# Fitting a nanobody to a helical face of a phage integrase

The target was a phage integrase from bacteria, or possibly a single domain of one. The site lay on a mostly helical surface that mixes hydrophobic and charged side chains, near the start of the chain.

Target sequence: MTPLRQRMLEDMGIRNFAENTQLSYVQQVSAFARYFDRSPEELGPEQVRVYQSHLVQTKKLAPSSVGTATAALRFLYRVTLKRDWR

Starting nanobody sequence: EVQLVESGGGLVQPGRSLTLSCAASGFTFRFSALGWYRQAPGKQRELVAAILVRDTNYADSVKGRFTISRDNAKNSIYLQMNSLRPEDTALYYCAKESDSSPSFLGTGPFDYWGQGTQVTVSS

Backbone model:
């Protein structure tokens, strides 16, 4: 089975994502995984909600930055992991 | 072929700084996790720092003193070592993650290694 990070990169490549967008999405998912110290495969909708709240309320990121993180996580879970709960 | 070439080691006094460099080739650099390991005589190799894109991880013993960085244009990573201590004396290796087990944490496993560069911290 192809490792998750490689699968996500392949999915973005097929969709002709710009290289900088691919790097940004990997970085956003990596930051999410590090926040919980776990692979995203082990995390679910509750962890995504907690993380989004952290970005808004604790880190006070601008809406565009939160949007980028949300888009990256949505892509990972819906496209790569094929989970339709976001 | 994966190649990792370290440089920048040397003899320095305690409290001083040193910057290590690693030139990488033979793989898609910007999408790979890379790191620095060190091995002191008689001890096991230990992870010092790792980087995936811009997300970094550090061993507790070096947090706040060492900084890993990458330059994708030069296919290189660096280790800025500040406030060096005798305990930091070791052979420092540049490392690249395994092709078969890349994770989003970016902390290994690492299967590719350079030859190492010696850092000696002594009065």
């Amino acid at each position: 089975m192809t490792p998750l990070r490689q699968r996500m990169l392949e999915d973005m490549g097929i969709r002709n994502f710009a290289e900088n967008t691919q790097l940004s999405y990997v970085q956003q998912v990596s930051a999410f995984a590090r926040y919980f110290d776990r692979s995203p495969e082990e995390l679910g909708p509750e962890q995504v909600r907690v993380y989004q709240s952290h970005l808004v309320q604790t880190k006070k990121l601008a809406p565009s930055s939160v949007g980028t993180a949300t888009a990256a996580l949505r892509f990972l879970y819906r496209v790569t992991l094929k989970r339709d709960w976001r | 072929e994966v190649q990792l070439v370290e440089s920048g080691g040397g003899l320095v006094q305690p409290g001083r700084s040193l910057t290590l460099s690693c030139a990488a080739s033979g793989f898609t650099f910007r999408f790979s996790a890379l790191g620095w390991y060190r091995q002191a005589p008689g001890k096991q190799r230990e992870l010092v720092a790792a980087i995936l894109v811009r997300d970094t991880n550090y061993a507790d013993s070096v947090k706040g003193r060492f900084t890993i960085s990458r330059d994708n244009a030069k296919n290189s990573i660096y280790l800025q070592m500040n406030s060096l201590r005798p305990e930091d004396t070791a052979l420092y290796y540049c490392a690249k993650e395994s092709d078969s087990s890349p994770s989003f944490l970016g902390t290994g496993p690492f299967d590719y290694w350079g030859q190492g560069t010696q850092v000696t911290v002594s009065s």

Structures and outcomes alike were computed, not measured: each binding change reflects how a structure prediction model rated that variant's interface.

Numbering runs sequentially along each chain, without an antibody scheme, and residues belong to the nanobody unless marked as the target's. Initially, the CDR1 loop lay against target Leu9, Glu19 and Leu23, CDR2 followed the helix from target Val26 to Arg34, and CDR3 reached target Arg5 and Pro40. Each trial mutated the best design so far, called the incumbent, and was compared with it. Mutations were carried forward only where stated.

## CDR3 and the hydrophobic patch around target Val29

Trial 1, p.Val53Asn/p.Phe104Leu, underperformed heavily in silico. Val53 had rested on target Val26 and Gln27, while Phe104 had filled a largely hydrophobic patch including target Leu4, Val29 and Pro40. One mutation added polarity and the other removed bulk, but the variant could not be placed reliably, so neither could be singled out.

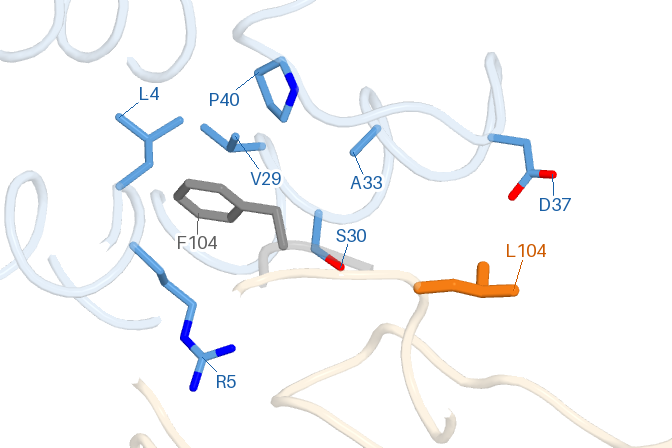
The p.Phe104Leu mutation overlaid on the earlier pose, with the old side chain gray, the new one orange, and target residues including Leu4, Val29 and Pro40 blue. In every panel, a dashed line is a polar contact in that particular model; the text follows the consensus of the predictions, so the two can differ.

In trial 2, p.Arg30Ser/p.Ser100Arg/p.Phe104Arg was predicted to be severely damaging. Arg30 had formed a salt bridge with target Glu19, which serine cannot replace, and Ser100 had only grazed target Pro3. Arginine at 104 may also have been poorly suited to a nonpolar patch beside target Arg5, although no dependable pose emerged to show this.

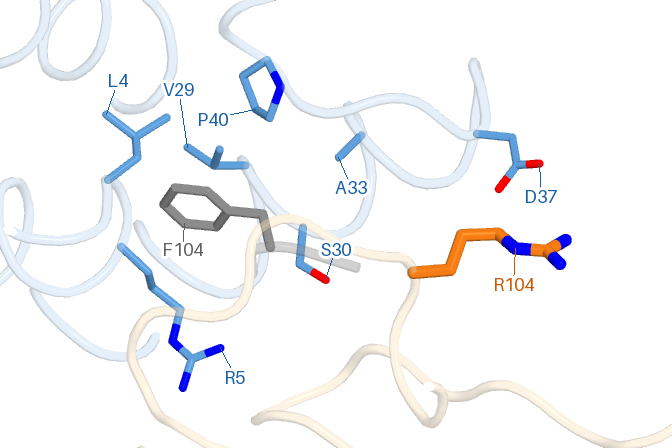
The p.Phe104Arg mutation superimposed on the earlier pose, near target Leu4, Arg5 and Val29.

Trial 3 introduced p.Phe31Pro/p.Phe104Met and underperformed by a wide margin in silico. Phe31 had nestled against target Leu9, Gln22 and Leu23, with its backbone hydrogen-bonded to target Arg5. Proline restricts the backbone and lacks an amide hydrogen, so it may have disturbed that arrangement. The complex was too uncertain to reveal what either new residue did.

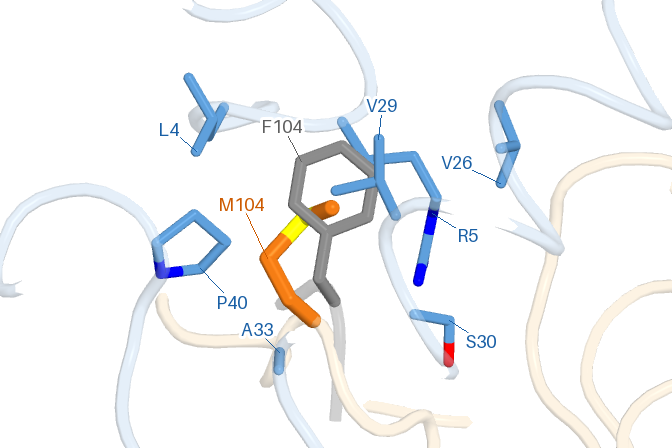
The p.Phe104Met mutation among target Leu4, Val26, Val29 and Pro40.

For trial 4, p.Leu52Tyr/p.Asn57Tyr/p.Leu105Phe, the prediction was strongly damaging. Leu52 had touched target Arg5 and Val26, Asn57 had skimmed target Arg34, and Leu105 had lain along target Ala33, Arg34 and Asp37. The larger aromatic side chains might have crowded the interface, but there was no trustworthy pose to examine.

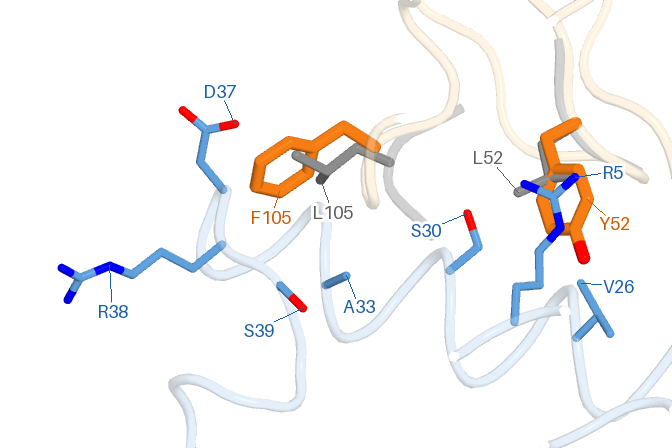
The p.Leu105Phe/p.Leu52Tyr mutations overlaid on the earlier pose, with target Arg5, Val26, Ala33 and Asp37.

## CDR3 between target Arg5 and Asp37

Trial 5, p.Ser103Asp/p.Gly106Arg/p.Thr107Arg, outperformed the incumbent in silico, and all three mutations were kept. Ser103 had offered a backbone hydrogen bond to target Arg5. Asp103 formed a salt bridge with that arginine and hydrogen-bonded to target Thr2 and the backbone of target Leu4 and Arg5. A carboxylate generally suits the exposed amides at the start of a helix.

Positions 106 and 107 had made no lasting contact. Now Arg106 hydrogen-bonded to target Ser30, despite the like charge of target Arg34 nearby, and Arg107 paired with target Asp37. These polar contacts plausibly shared the credit.

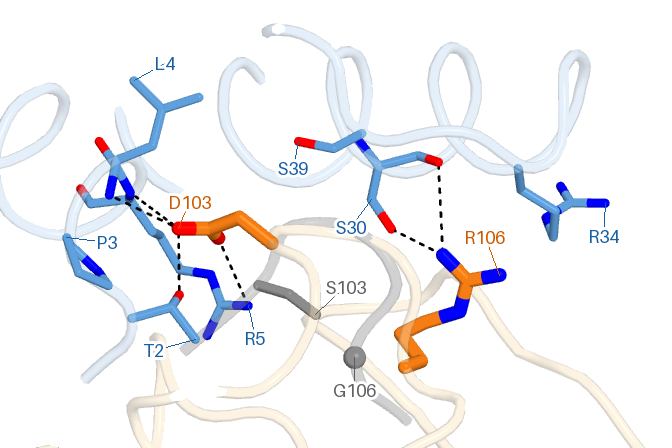
The p.Ser103Asp/p.Gly106Arg mutations with target Thr2, Leu4, Arg5, Ser30 and Arg34.

In trial 6, p.Ser98Gly/p.Phe104Pro was predicted to be advantageous and became the incumbent. Gly98, like the serine, only brushed the target's N-terminus. Pro104 gave up the hydrophobic patch and merely grazed target Arg5, while Asp55 gained a hydrogen bond to target Gln27 and Glu97 settled against target Met1. Glycine and proline both alter backbone preferences, so a reshaped loop may have outweighed the lost packing. In this setting, the phenylalanine was dispensable.

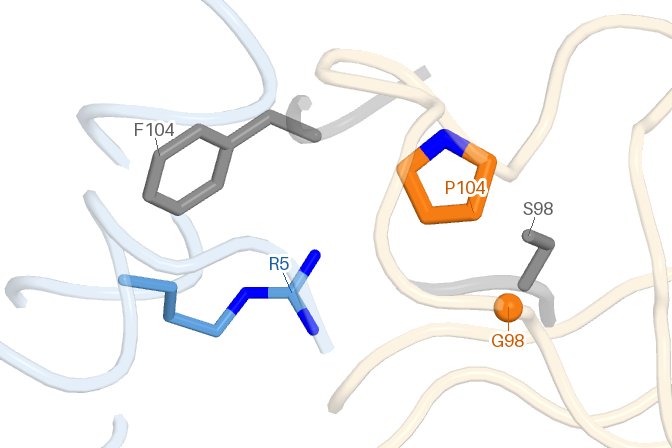
The p.Phe104Pro/p.Ser98Gly mutations near target Arg5, with the old binder overlaid on the new pose.

## Along the helix from target Glu19 to Arg34

Trial 7 combined p.Arg30Gly/p.Asp55Glu/p.Ser101Glu and underperformed sharply in silico. Arg30 and Asp55 had made salt bridges at opposite ends of the helix, with target Glu19 and Arg34 respectively, whereas Ser101 had scarcely met target Thr2. Disturbing both ends together might explain why no convincing complex was found.

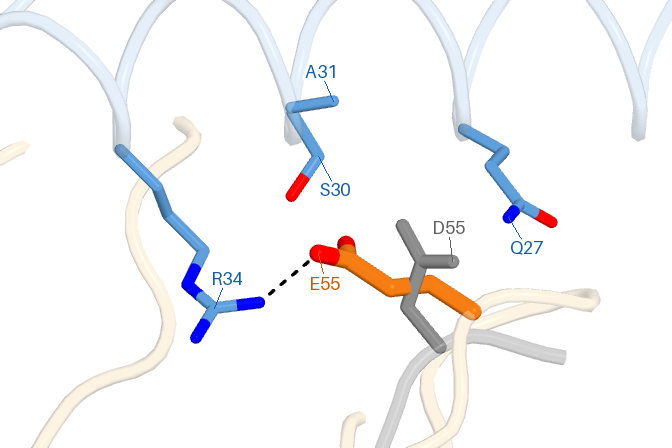
The p.Asp55Glu mutation beside target Gln27, Ser30, Ala31 and Arg34.

The mutations of trial 8, p.Arg30Ala/p.Arg54Ala/p.Ser100Lys, were predicted to be damaging. Ala30 lost the salt bridge to target Glu19 and most of the packing against target Leu23. Positions 54 and 100 had been marginal contacts already, which made the loss of the long, charged Arg30 the likeliest cause, though it was not isolated.

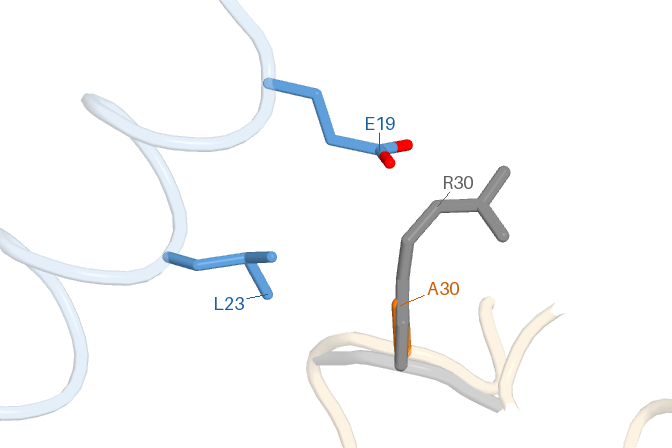
The p.Arg30Ala mutation facing target Glu19 and Leu23.

Trial 9 made a single mutation, p.Leu105Phe, which underperformed in silico. Leu105 had by then only skimmed target Arg34. Phe105 reached target Leu4, Val29 and Pro40, much as Phe104 once had, but Asp55 let go of target Gln27 and Glu97 stopped packing against target Met1. Refilling the hydrophobic patch apparently cost more elsewhere than it returned.

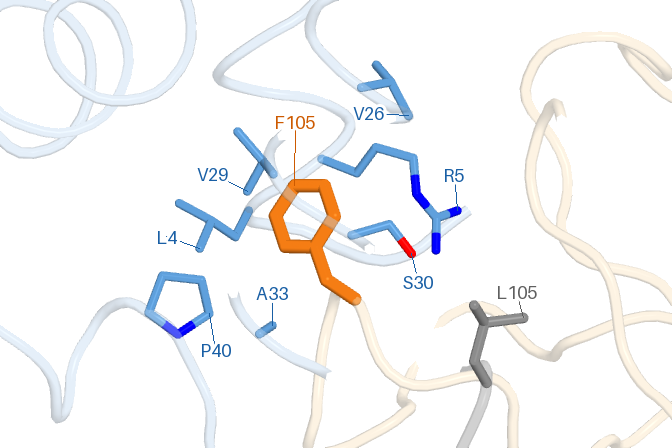
The p.Leu105Phe mutation among target Leu4, Val29 and Pro40, with the old binder superimposed on the new pose.

## CDR1 and the surface around target Leu23

In trial 10, p.Phe31Leu/p.Asp99Ser was predicted to be highly damaging. It removed the ring that had lain against target Leu9, Gln22 and Leu23, along with the carboxylate that had hydrogen-bonded to the backbone of target Met1. The smaller replacements may have fallen short of those partners, but the pose was unresolved.

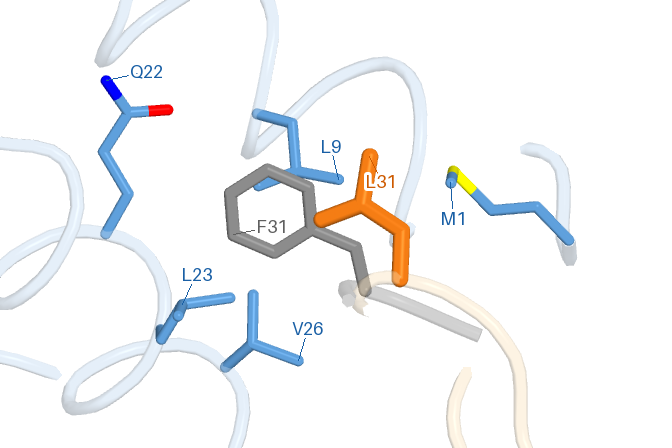
The p.Phe31Leu mutation near target Leu9, Gln22 and Leu23.

Trial 11, p.Phe31Tyr, greatly underperformed the incumbent in silico. With only a hydroxyl added to the ring, the nanobody no longer had a reliable placement. The space between target Leu9, Gln22 and Leu23 probably lacked either room for that group or a suitable hydrogen-bond partner to offset its burial.

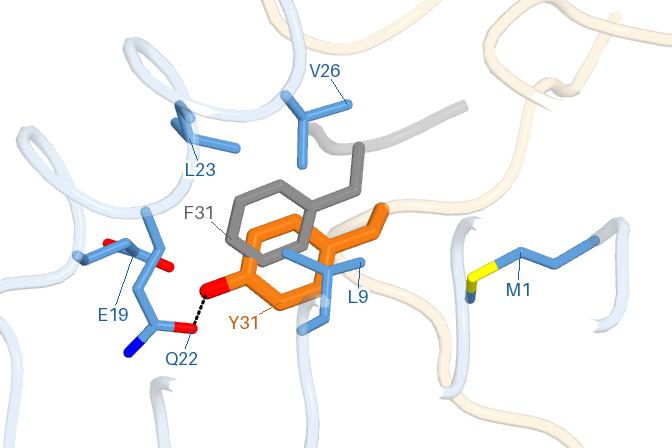
The p.Phe31Tyr mutation with target Leu9, Glu19, Gln22 and Leu23.

With p.Arg30Ala/p.Asp55Glu/p.Asp103Ser, trial 12 underperformed in silico. Ala30 again forfeited the salt bridge to target Glu19. Glu55 stayed paired with target Arg34 but exchanged its contact with target Gln27 for target Ala31. Asp103, which had by then moved against target Arg34, gave way to a serine with only glancing contacts. A new backbone hydrogen bond from Arg54 to target Gln27 evidently did not compensate.

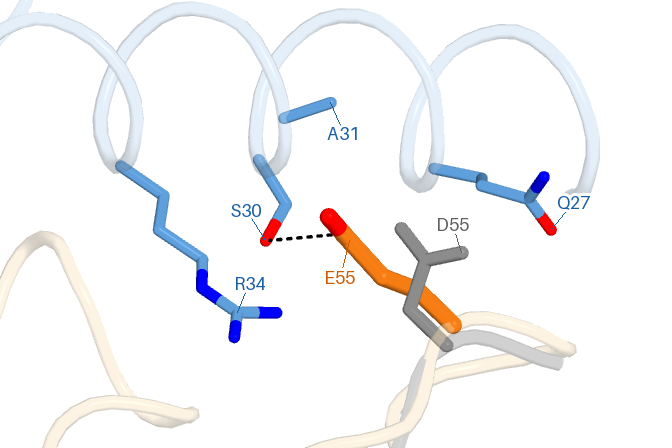
The p.Asp55Glu mutation alongside target Gln27, Ala31 and Arg34.

## Around the target's N-terminus

Trial 13 introduced p.Ser32Asn, which was predicted to be advantageous and was carried forward. Ser32 had hardly reached target Met1 and Arg5. Asn32 lay against target Met1 and hydrogen-bonded to its backbone, with no contacts lost elsewhere. The longer amide side chain seemed to bridge a gap that serine could not.

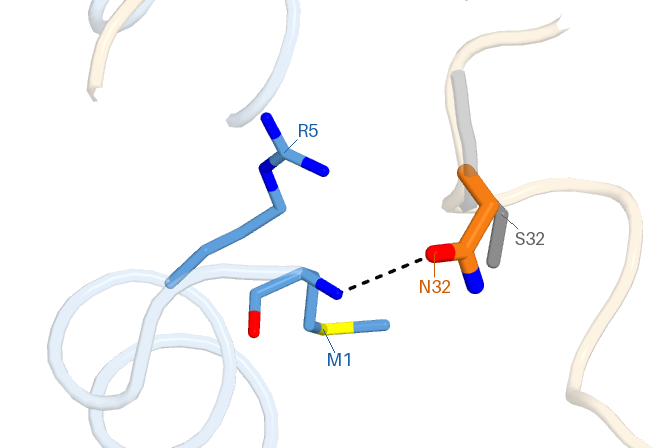
The p.Ser32Asn mutation beside target Met1 and Arg5.

In trial 14, p.Asp99Val/p.Ser100Tyr/p.Leu105Lys underperformed severely in silico. Valine could not reproduce the hydrogen bond from Asp99 to the backbone of target Met1. Tyr100 gained packing against target Pro3, but Lys105 found no steady partner. The hydrogen bonds from Phe31 to target Arg5 and from Asp55 to target Gln27 also vanished, suggesting that the disturbance spread beyond CDR3.

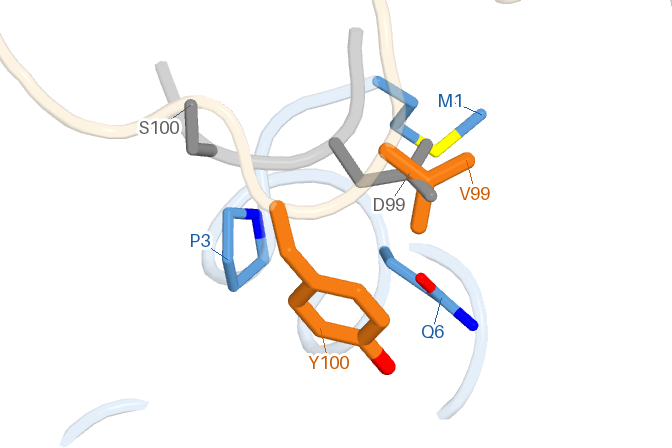
The p.Asp99Val/p.Ser100Tyr mutations near target Met1, Pro3 and Gln6, with the old binder overlaid on the new pose.

Trial 15, p.Asn32His/p.Leu52Ile, was predicted to be very damaging. His32 still touched target Met1 but lost the hydrogen bond, while Ile52 kept target Arg5 and added target Val26. The pose shifted, and again Phe31 lost its bond to target Arg5 and Asp55 its bond to target Gln27. Either the bulkier ring or the altered branching could have displaced the nanobody.

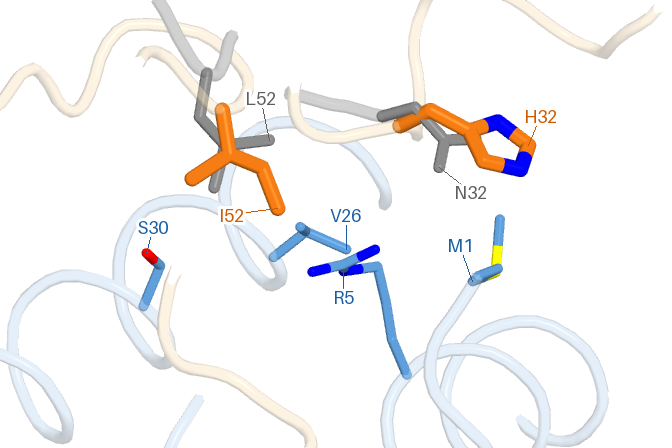
The p.Leu52Ile/p.Asn32His mutations with target Met1, Arg5, Val26 and Ser30.

## Partners of target Arg5, Gln27 and Arg34

The variant in trial 16, p.Val53Tyr/p.Asp55Gln/p.Glu97Val, underperformed by a large margin in silico. Val53 had fitted against target Leu23 and Gln27, while Asp55 and Glu97 had balanced target Arg34 and Arg5 respectively. Removing both charges while enlarging position 53 was a plausible cause, although no credible pose was available to confirm it.

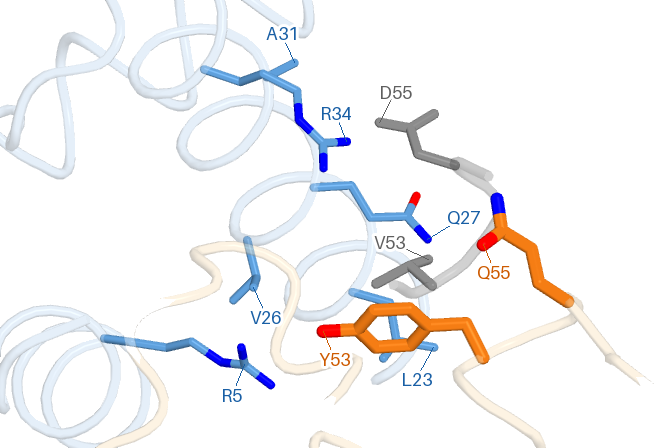
The p.Val53Tyr/p.Asp55Gln mutations near target Leu23, Gln27 and Arg34.

For trial 17, p.Phe31Leu/p.Asp103Ala was predicted to be strongly damaging. Leu31 kept the backbone bond to target Arg5 and its contact with target Leu9, but no longer packed against target Gln22 or Leu23. Ala103 still touched target Ala33 but lacked the aspartate's salt bridge to target Arg34. Contacts with target Met1 and Gln27 also thinned, and either mutation could have contributed.

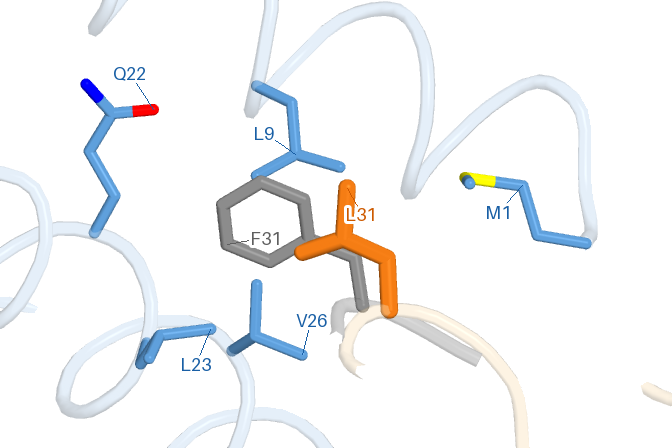
The p.Phe31Leu mutation among target Met1, Leu9, Gln22 and Leu23.

Trial 18 tested p.Asp55Glu alone, and it underperformed in silico. Glu55 retained the salt bridge to target Arg34 and still lay against target Gln27, but the hydrogen bond to that glutamine was gone. Since the charge was unchanged, the extra methylene probably spoiled a geometry that let aspartate serve both partners.

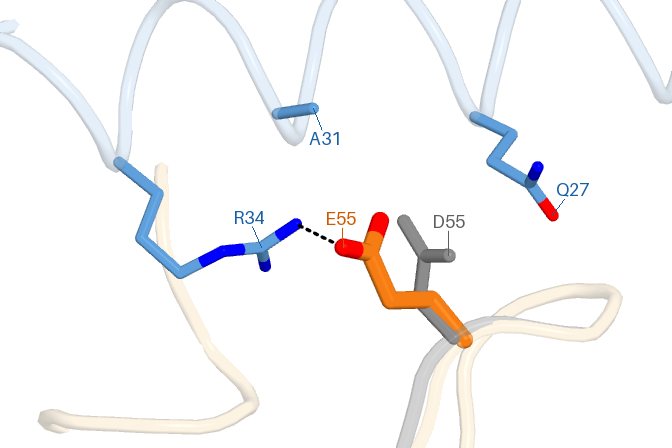
The p.Asp55Glu mutation with target Gln27, Ala31 and Arg34.

## The interface as a whole

The best design came from trial 13 and carried p.Ser32Asn/p.Ser98Gly/p.Ser103Asp/p.Phe104Pro/p.Gly106Arg/p.Thr107Arg. It far outperformed the starting nanobody in silico, and its interface was predicted with confidence.

Final sequence: EVQLVESGGGLVQPGRSLTLSCAASGFTFRFNALGWYRQAPGKQRELVAAILVRDTNYADSVKGRFTISRDNAKNSIYLQMNSLRPEDTALYYCAKEGDSSPDPLRRGPFDYWGQGTQVTVSS

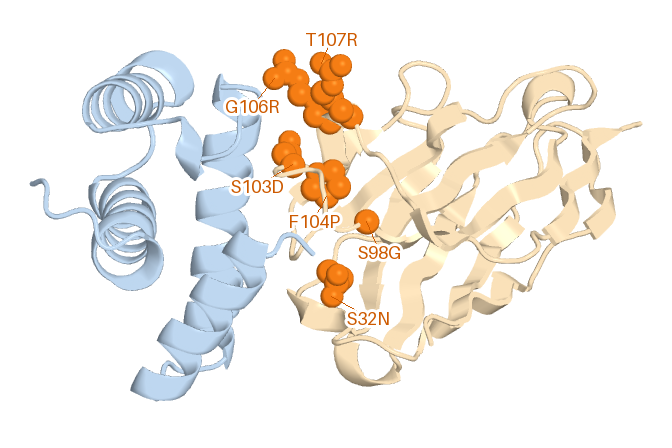
The whole final complex, with the target pale blue, the nanobody pale orange and side chains that differ from the start as orange spheres.

The predictions favored a binder that answered the target's scattered charges: Arg30 opposite target Glu19, Glu97 opposite target Arg5, Asp55 and Asp103 around target Arg34, and Arg107 opposite target Asp37. They also favored polar side chains of matching reach, with Asn32 and Asp99 bonding to the backbone of target Met1 and Asp55 to target Gln27. Nonpolar packing centered on Phe31 against target Leu9 and Leu23, supported by Leu52 and Val53, while Pro102 rested on target Arg38 and Ser39. Single mutations backed the preferences at positions 31, 32, 55 and 105. The others, including Gly98 with Pro104, were inferred from combined mutations or from contacts.

The changes to avoid, by these predictions, were adding a hydroxyl to Phe31, lengthening Asp55 and placing phenylalanine at 105, along with combinations that shortened Arg30, shrank Phe31 or removed interfacial acids. Added hydrophobic contact was not expected to improve binding when it came at the expense of the polar contacts around target Met1 and Gln27.